# Minibinder edits against a Burkholderiaceae adhesin-like protein

A phenylalanine on one of the target's β-strands stood out at this site, with side chains from two helices of the starting binder gathered around it. The target was a surface-adhesin protein E-like domain-containing protein from Burkholderiaceae, possibly a single domain of it. All structures and effects on binding were computed, not measured.

Target sequence: MAATRQRRGLFLATILFITAIDAIAQPAWVRVAASPDVQVFVDAGSLKKDAHGLISVWTKTLYSSPQTDVEVHYTADMTLFVLDCKNARYGIAGGKFLDASGKVLSQFGGSVGKLEPILGSSKIDAVSRAVCGAESDNR

Starting binder, 68 residues: MRRVEITEAFDDLGSALSRRARELERRGASSEEIERELEAIAREEARRTKEPELRLFLRIFWRMASIP

Structure prediction before any mutation:
Amino acid sequence: MAATRQRRGLFLATILFITAIDAIAQPAWVRVAASPDVQVFVDAGSLKKDAHGLISVWTKTLYSSPQTDVEVHYTADMTLFVLDCKNARYGIAGGKFLDASGKVLSQFGGSVGKLEPILGSSKIDAVSRAVCGAESDNR
Amino acid sequence: MRRVEITEAFDDLGSALSRRARELERRGASSEEIERELEAIAREEARRTKEPELRLFLRIFWRMASIP
């Protein structure tokens, strides 16, 4: 059976329940990259399209060991990415560094100026494949 | 540093890190080598600046631009 069958049947009859979960303001973390050191997740519920067609989305990185390289002891960060799906470019609009309890220890924000190319097979490429595919995806 | 100047610094550093990552990829560098090299550049630039937002930006940018 093809993978599309599992989504097709559930989407039409049962997925009203699953779609309602996705439509409510709950985080929908999807793991898009993993290595021994890190796991990267996308919050599918945070996805927004701006007036210029750029897509913003929150991601989360969980580290396998505590990190201290910004003078705080953090185990996760969250990043607000801006993606240009058509041109395969991205920028960073903000970030937060979190401890094990989920407390924000440090953060930054701002407007994104210049977008940069997404390098193939990079962690941001995994994010863009998940986000840009889902934006146009009925597959 | 004014907000506009911070954004321009983000753009300049993002472009530099992206160019270096592409160069290393073309040379066949491993993902670990690319990550170490981008981290080294980001640490050097973080040492040069007192702007805490730029330091946090550099930390995230080099990690996400690297190949897993």

Binder helix 3 lay across target F108, I92 and F97, while helix 1 ran beside the target loop carrying E116. Each candidate was made by editing the working design, meaning the best binder up to that point, and was compared with it.

## 1. M1→V and S15→A

The modelled interaction got stronger, and both edits entered the working design. At the binder's N-terminus, M1 had lacked a stable contact, whereas valine lay along target L105, S106 and Q107, its backbone hydrogen-bonded to Q107. Binder V4 also gained a backbone bond to that residue. In helix 1, alanine gave up serine's hydrogen bonds to target E116. Valine favors extended backbones and may have helped the terminus settle against the strand, although neither edit was tested alone.

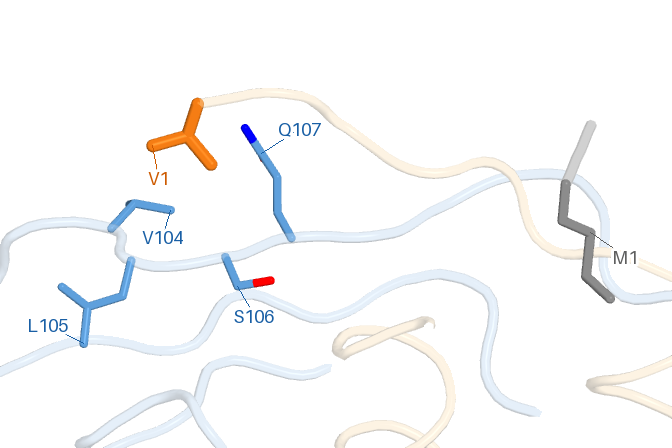
M1→V near target V104 to Q107, with the old side chain (overlaid on the new pose) in gray, the new one in orange and target residues in blue. Throughout, dashed lines are the polar contacts of just the one model drawn; the text goes by what most predictions agree on, which may be fewer bonds.

## 2. E53→K and R63→G

This pair made the modelled interaction much weaker and was dropped. No reliable pose emerged, so only the old contacts offered clues. In helix 3, E53 had hydrogen-bonded to target S106 and rested on F108, while binder R63 had bonded to target Y63 and Q67. Lysine reversed a charge, and glycine removed a side chain and may have loosened the helix.

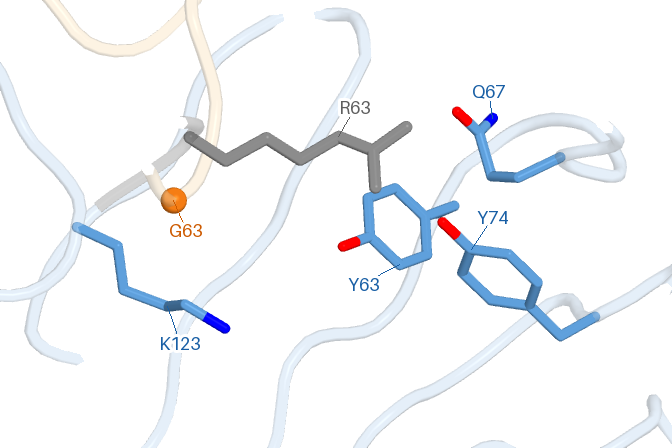
R63→G with target Y63, Q67, Y74 and K123.

## 3. V1→I and A65→L

With these edits the modelled interaction weakened, and neither was kept. Isoleucine only grazed target V104 and Q107, losing valine's close fit and backbone bond. Leucine in helix 3 made no more than alanine's faint contact with target Y90, L119 and S122, and binder F61 lost contact with target E116. The added bulk apparently bought no useful packing.

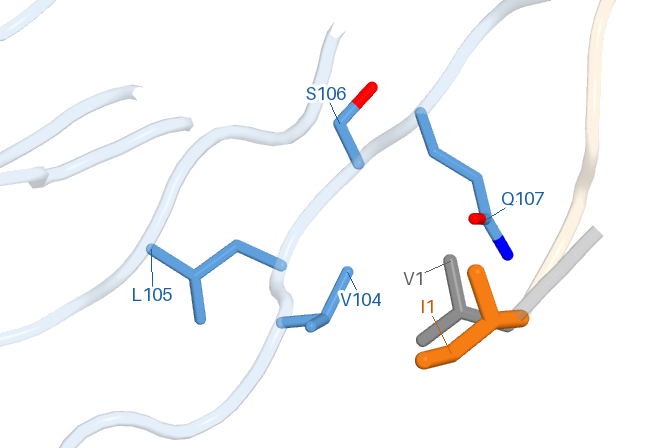
V1→I beside target V104 to Q107.

## 4. F57→M and R59→K

The modelled interaction became far weaker, with no trustworthy pose, and the working design stood. In helix 3, F57 had covered target I92 and F108, and R59 had formed a salt bridge with target D69. Methionine kept the hydrophobicity but not the flat ring; lysine kept the charge but not the broad guanidinium group. Either difference could have mattered.

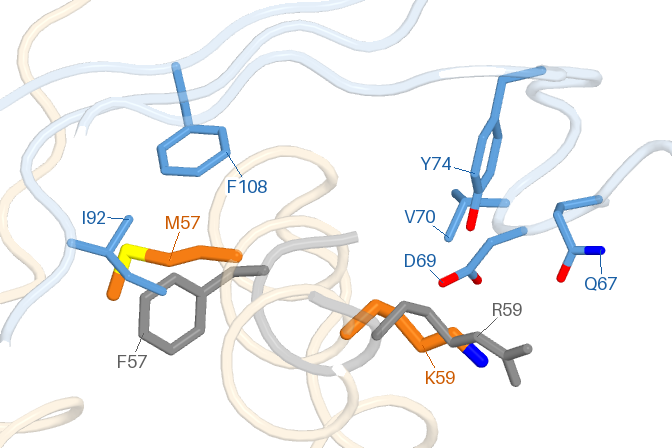
R59→K and F57→M among target Q67, D69, V70, Y74, I92 and F108.

## 5. F10→L and A21→V

A much weaker modelled interaction ruled out these helix 1 edits. The candidate could not be placed with confidence. Binder F10 had leaned on target F108, an aromatic pairing that leucine could not reproduce. A21 had only brushed target L119, and valine, being β-branched, is generally less comfortable in a helix.

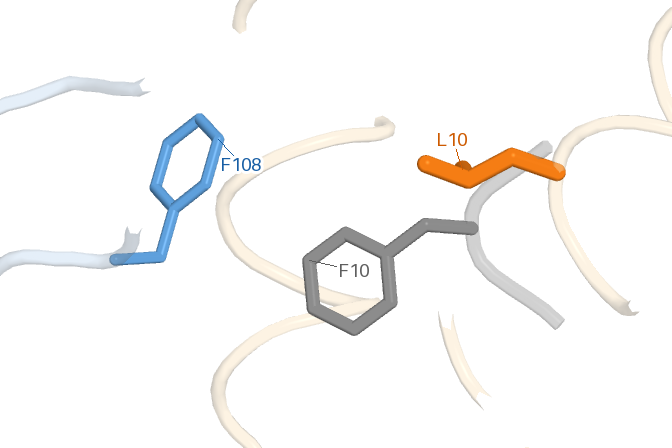
F10→L next to target F108.

## 6. S18→A and M64→L

The modelled interaction weakened sharply, the pose was uncertain, and both edits were discarded. S18 in helix 1 had touched target E116. M64, late in helix 3, had reached into a pocket formed by target V40, F81, K123 and I124. Leucine's shorter, branched side chain may have fitted it poorly, but the loss of the serine hydroxyl could also have been responsible.

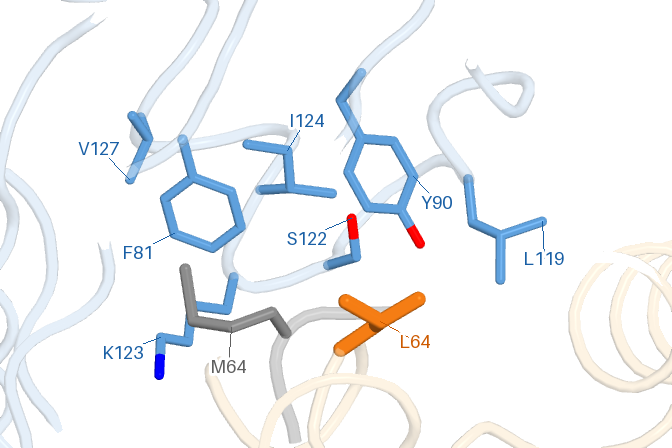
M64→L with target F81, Y90, K123, I124 and V127.

## 7. P52→D and S66→A

This candidate was set aside because the modelled interaction was much weaker. Aspartate in helix 3 touched target V70, where proline had made no lasting contact. In the C-terminal loop, S66 had held target K123 through backbone and side-chain hydrogen bonds, and alanine kept neither. Binder F10 also left target F108. The new contact evidently did not offset the losses.

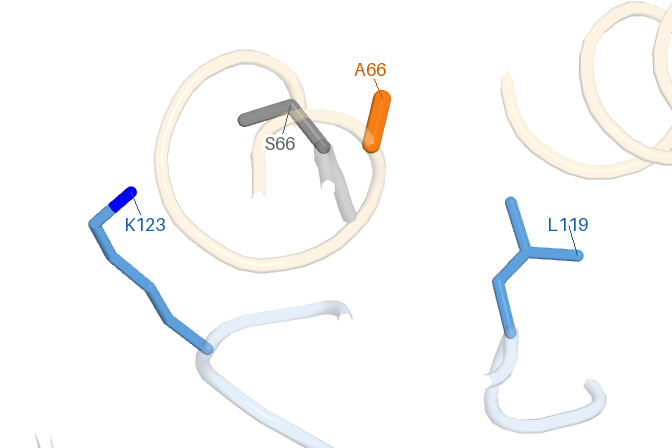
S66→A near target L119 and K123.

## 8. I6→M

This single edit strengthened the modelled interaction and joined the working design. In the N-terminal loop, both residues lay against target A93, F108, G109 and G110 and shared a backbone hydrogen bond with G109. The unchanged contacts did not explain the gain. Possibly the flexible, unbranched methionine conformed better to this glycine-rich surface.

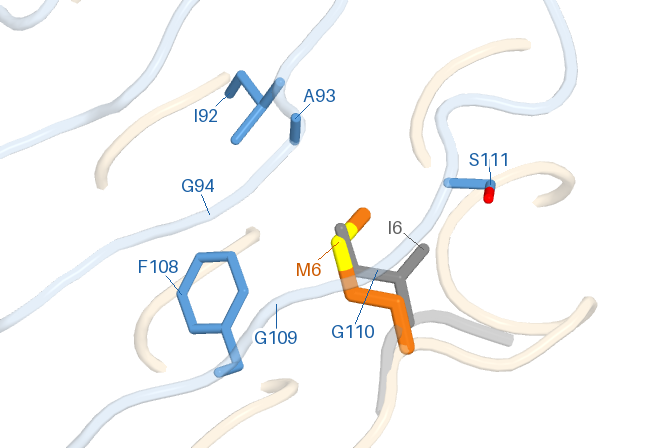
I6→M with target A93, F108, G109 and G110.

## 9. V1→I and E53→L

The modelled interaction was far weaker, no dependable pose was found, and the edits were rejected. Binder V1 had run along target V104 to Q107, a fit that isoleucine had already failed to match in candidate 3. Leucine in helix 3 could in principle cover target F108, but could not replace glutamate's hydrogen bond to target S106. Their separate effects remained unknown.

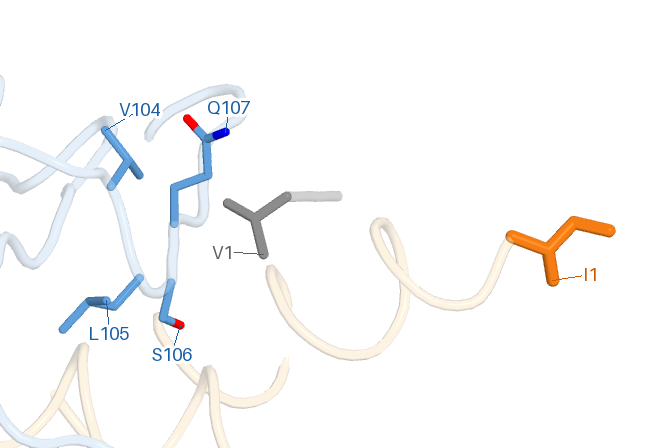
V1→I, overlaid on the earlier design's pose, beside target V104 to Q107.

## 10. R3→S and I60→Y

These edits left the modelled interaction much weaker and the pose in doubt, so they went no further. Binder R3 had stretched over target Q107, F108 and G109, a span too long for serine. I60 in helix 3 had nestled among target D77, I92, F97 and F108, where a larger tyrosine with a polar tip may not have had room.

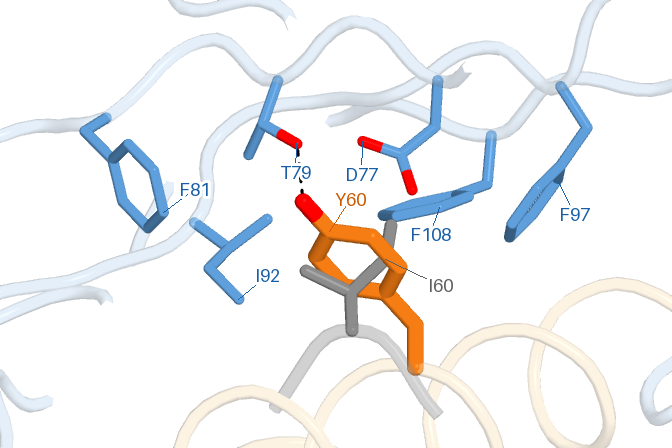
I60→Y among target D77, T79, F81, I92, F97 and F108.

## 11. V4→R and P68→Y

The result was a weaker modelled interaction, and the working design was retained. At the C-terminus, tyrosine extended proline's contact with target S122 to A33 and K123, and added a backbone bond to S121. At the other end, arginine lost V4's backbone bonds to target Q107 and G109, and binder V1 and R3 lost contacts too. Pairing with the strand seemed to matter more than the extra C-terminal contact.

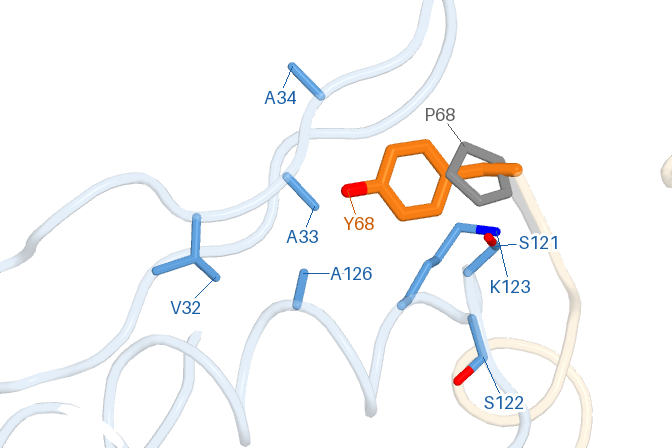
P68→Y near target A33, S121, S122 and K123.

## 12. R55→H and F61→Y

The modelled interaction weakened greatly, and neither helix 3 edit was adopted. Histidine touched target V70 as arginine had. Binder F61 had contacted target Y90, I92 and E116, but tyrosine kept only Y90, perhaps because its hydroxyl suited the hydrophobic patch poorly. Binder E53 also lost contact with target F108, and binder E39 came close to the like charge of target D69.

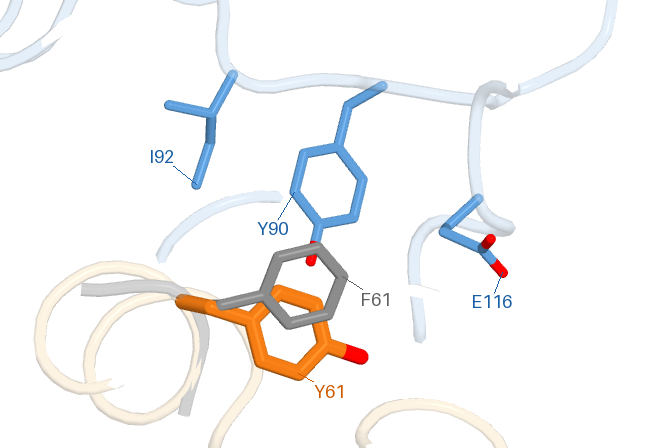
F61→Y with target Y90, I92 and E116.

## 13. S18→D

One edit was enough to make the modelled interaction far weaker, and serine stayed. This helix 1 residue had been hydrogen-bonded to target E116. Aspartate would put a negative charge beside that carboxylate, so repulsion was a likely cause, though the candidate had no credible pose to confirm it.

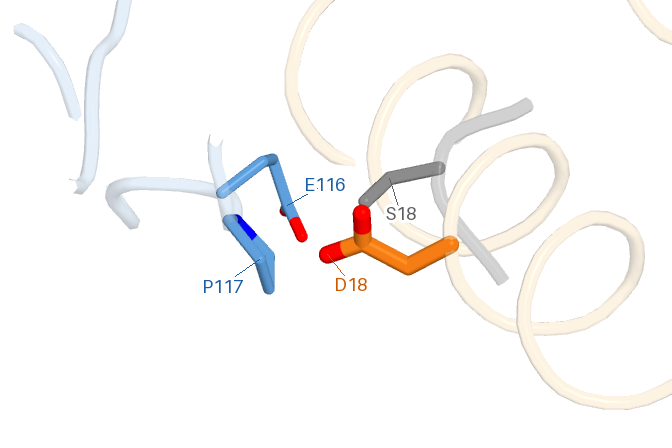
S18→D, overlaid on the earlier design's pose, near target E116 and P117.

## 14. M6→G and I67→M

The working design was kept, as the modelled interaction became much weaker. Glycine lost all of binder M6's steady contacts, including the backbone bond to target G109, and binder V1 and R3 loosened from the strand. In the C-terminal loop, methionine preserved the contact with target S121 and added a backbone bond to K123. The contacts pointed to the N-terminal losses as the likelier cause.

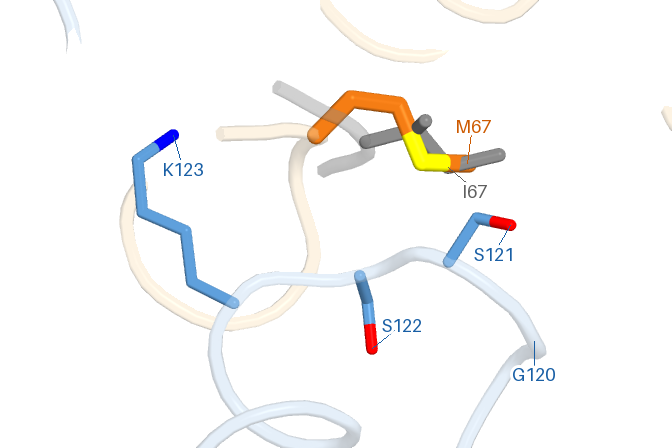
I67→M beside target G120 to K123.

## 15. L56→E and F61→L

A far weaker modelled interaction, without a convincing pose, eliminated this helix 3 pair. Binder L56 had sat among target D69, V72, Y74 and F97, so glutamate would bring a charge into a largely hydrophobic spot and near another acid. Leucine at position 61 removed the ring that had covered target Y90 and I92.

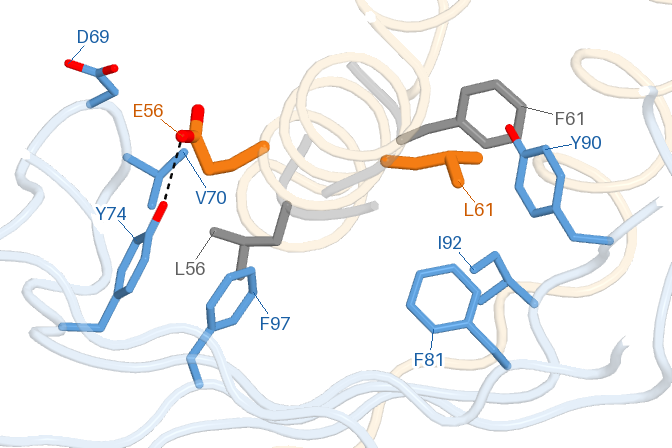
L56→E and F61→L with target D69, Y74, Y90, I92 and F97.

## 16. R2→M and A65→L

Here the modelled interaction was much weaker, and the edits were not carried forward. In the N-terminal loop, methionine made a backbone bond to target Q107, which arginine had only skimmed, but binder V1 lost its own bond there and R3 left target F108. Leucine in helix 3 pressed on target Y90, which alanine had scarcely reached. The new contacts may have come at the expense of the N-terminal fit.

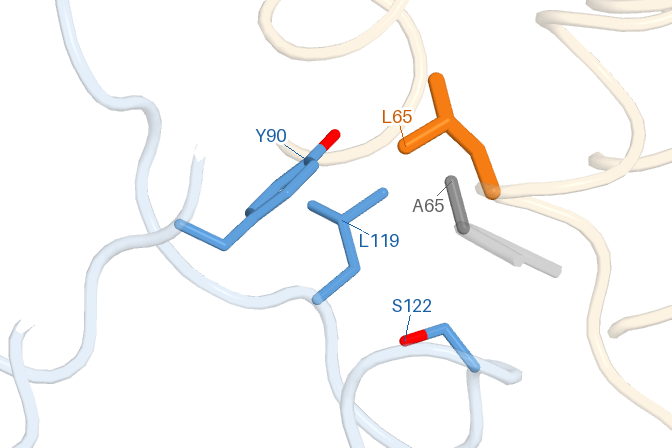
A65→L near target Y90, L119 and S122.

## 17. A15→G and M64→F

The modelled interaction grew stronger, and this candidate became the working design. Glycine in helix 1, like alanine, hardly met target E116. Phenylalanine in helix 3 occupied methionine's pocket of target V40, F81, K123 and I124, keeping the backbone bond to I124 but not the one to K123. A ring may have filled the pocket better than methionine or leucine, but the contacts showed no clear gain and glycine could have contributed.

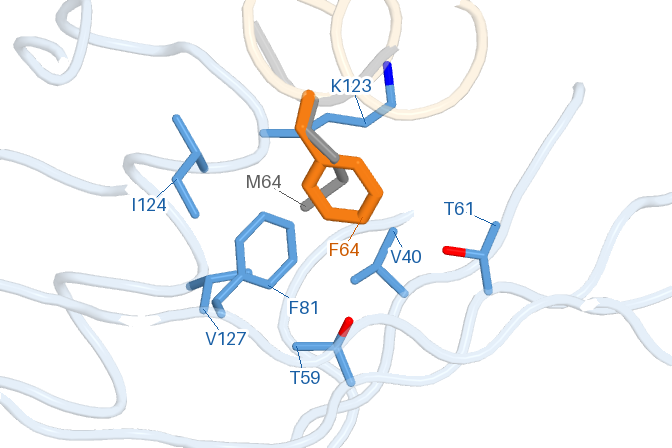
M64→F among target V40, F81, K123, I124 and V127.

## 18. P68→A

The modelled interaction was essentially unchanged, and proline was retained. At the binder's C-terminus it had only lightly touched target S121 and K123. Alanine, which has the backbone NH that proline lacks, formed a backbone bond with S121. An extra bond at a chain end apparently counted for little.

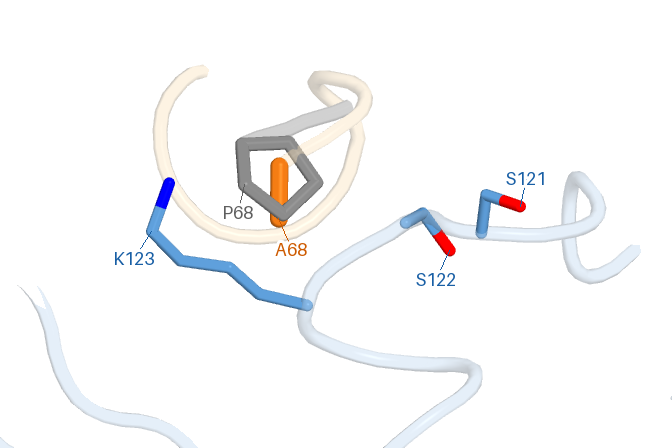
P68→A beside target S121, S122 and K123.

## 19. D11→E and A65→M

Together these edits made the modelled interaction much weaker, and they were left out. D11 in helix 1 had hydrogen-bonded to the backbone of target G113, whereas the longer glutamate only skirted target S111 to K114. Methionine in helix 3 stayed as peripheral to target Y90, L119 and S122 as alanine. Aspartate's shorter reach may have suited the loop, though every candidate that enlarged binder A65 had also fared poorly.

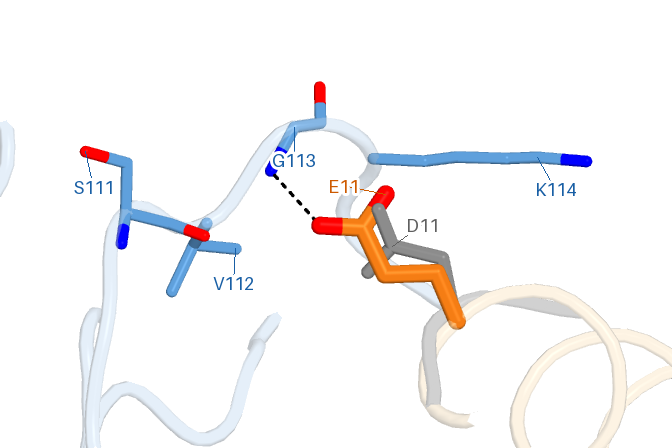
D11→E near target S111 to K114.

## The resulting design

Candidate 17 was the best overall, carrying M1→V, I6→M, S15→G (by way of alanine) and M64→F. Its modelled interaction was far stronger than the starting binder's, and its interface was predicted with confidence.

Final binder: VRRVEMTEAFDDLGGALSRRARELERRGASSEEIERELEAIAREEARRTKEPELRLFLRIFWRFASIP

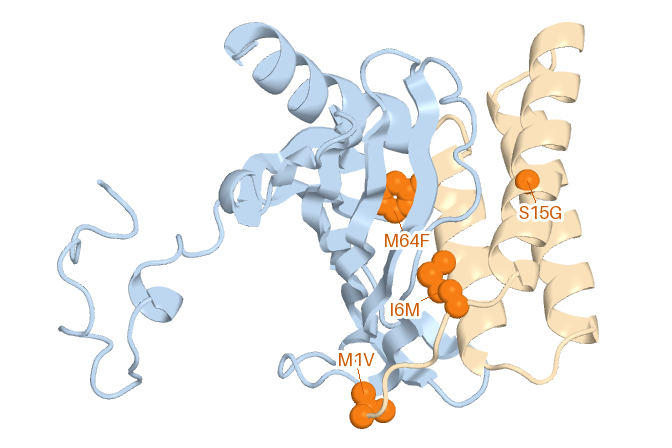
The final complex, with the target in pale blue, the binder in pale orange and side chains that differ from the start as orange spheres.

## What this target wants from a binder

The predictions favored hydrophobic cover around target F108, I92, F97 and Y90, supplied by binder F10, L56, F57, I60 and F61, with F64 in the pocket by target F81 and I124. Candidates that replaced these rings or added polarity to this patch had much weaker modelled interactions. Those edits all came in pairs, so the evidence for any one position was indirect.

They also favored an extended N-terminus along target V104 to G110, with valines at binder positions 1 and 4, a long side chain at 3 and methionine at 6, the only improvement traced to a single edit. Backbone hydrogen bonds to target Q107 and G109 appeared worth protecting.

At the rim, the favored design paired binder D11 with target G113, binder E53 with target S106, binder R59 with target D69, binder R63 with target Q67, and the backbone of binder S66 with target K123. A small, neutral serine suited position 18, and position 15 needed no hydroxyl. The predictions argued against an acid at position 18 beside target E116 and, less directly, against extra bulk at 1 or 65 and C-terminal contacts gained while the N-terminal pairing was lost.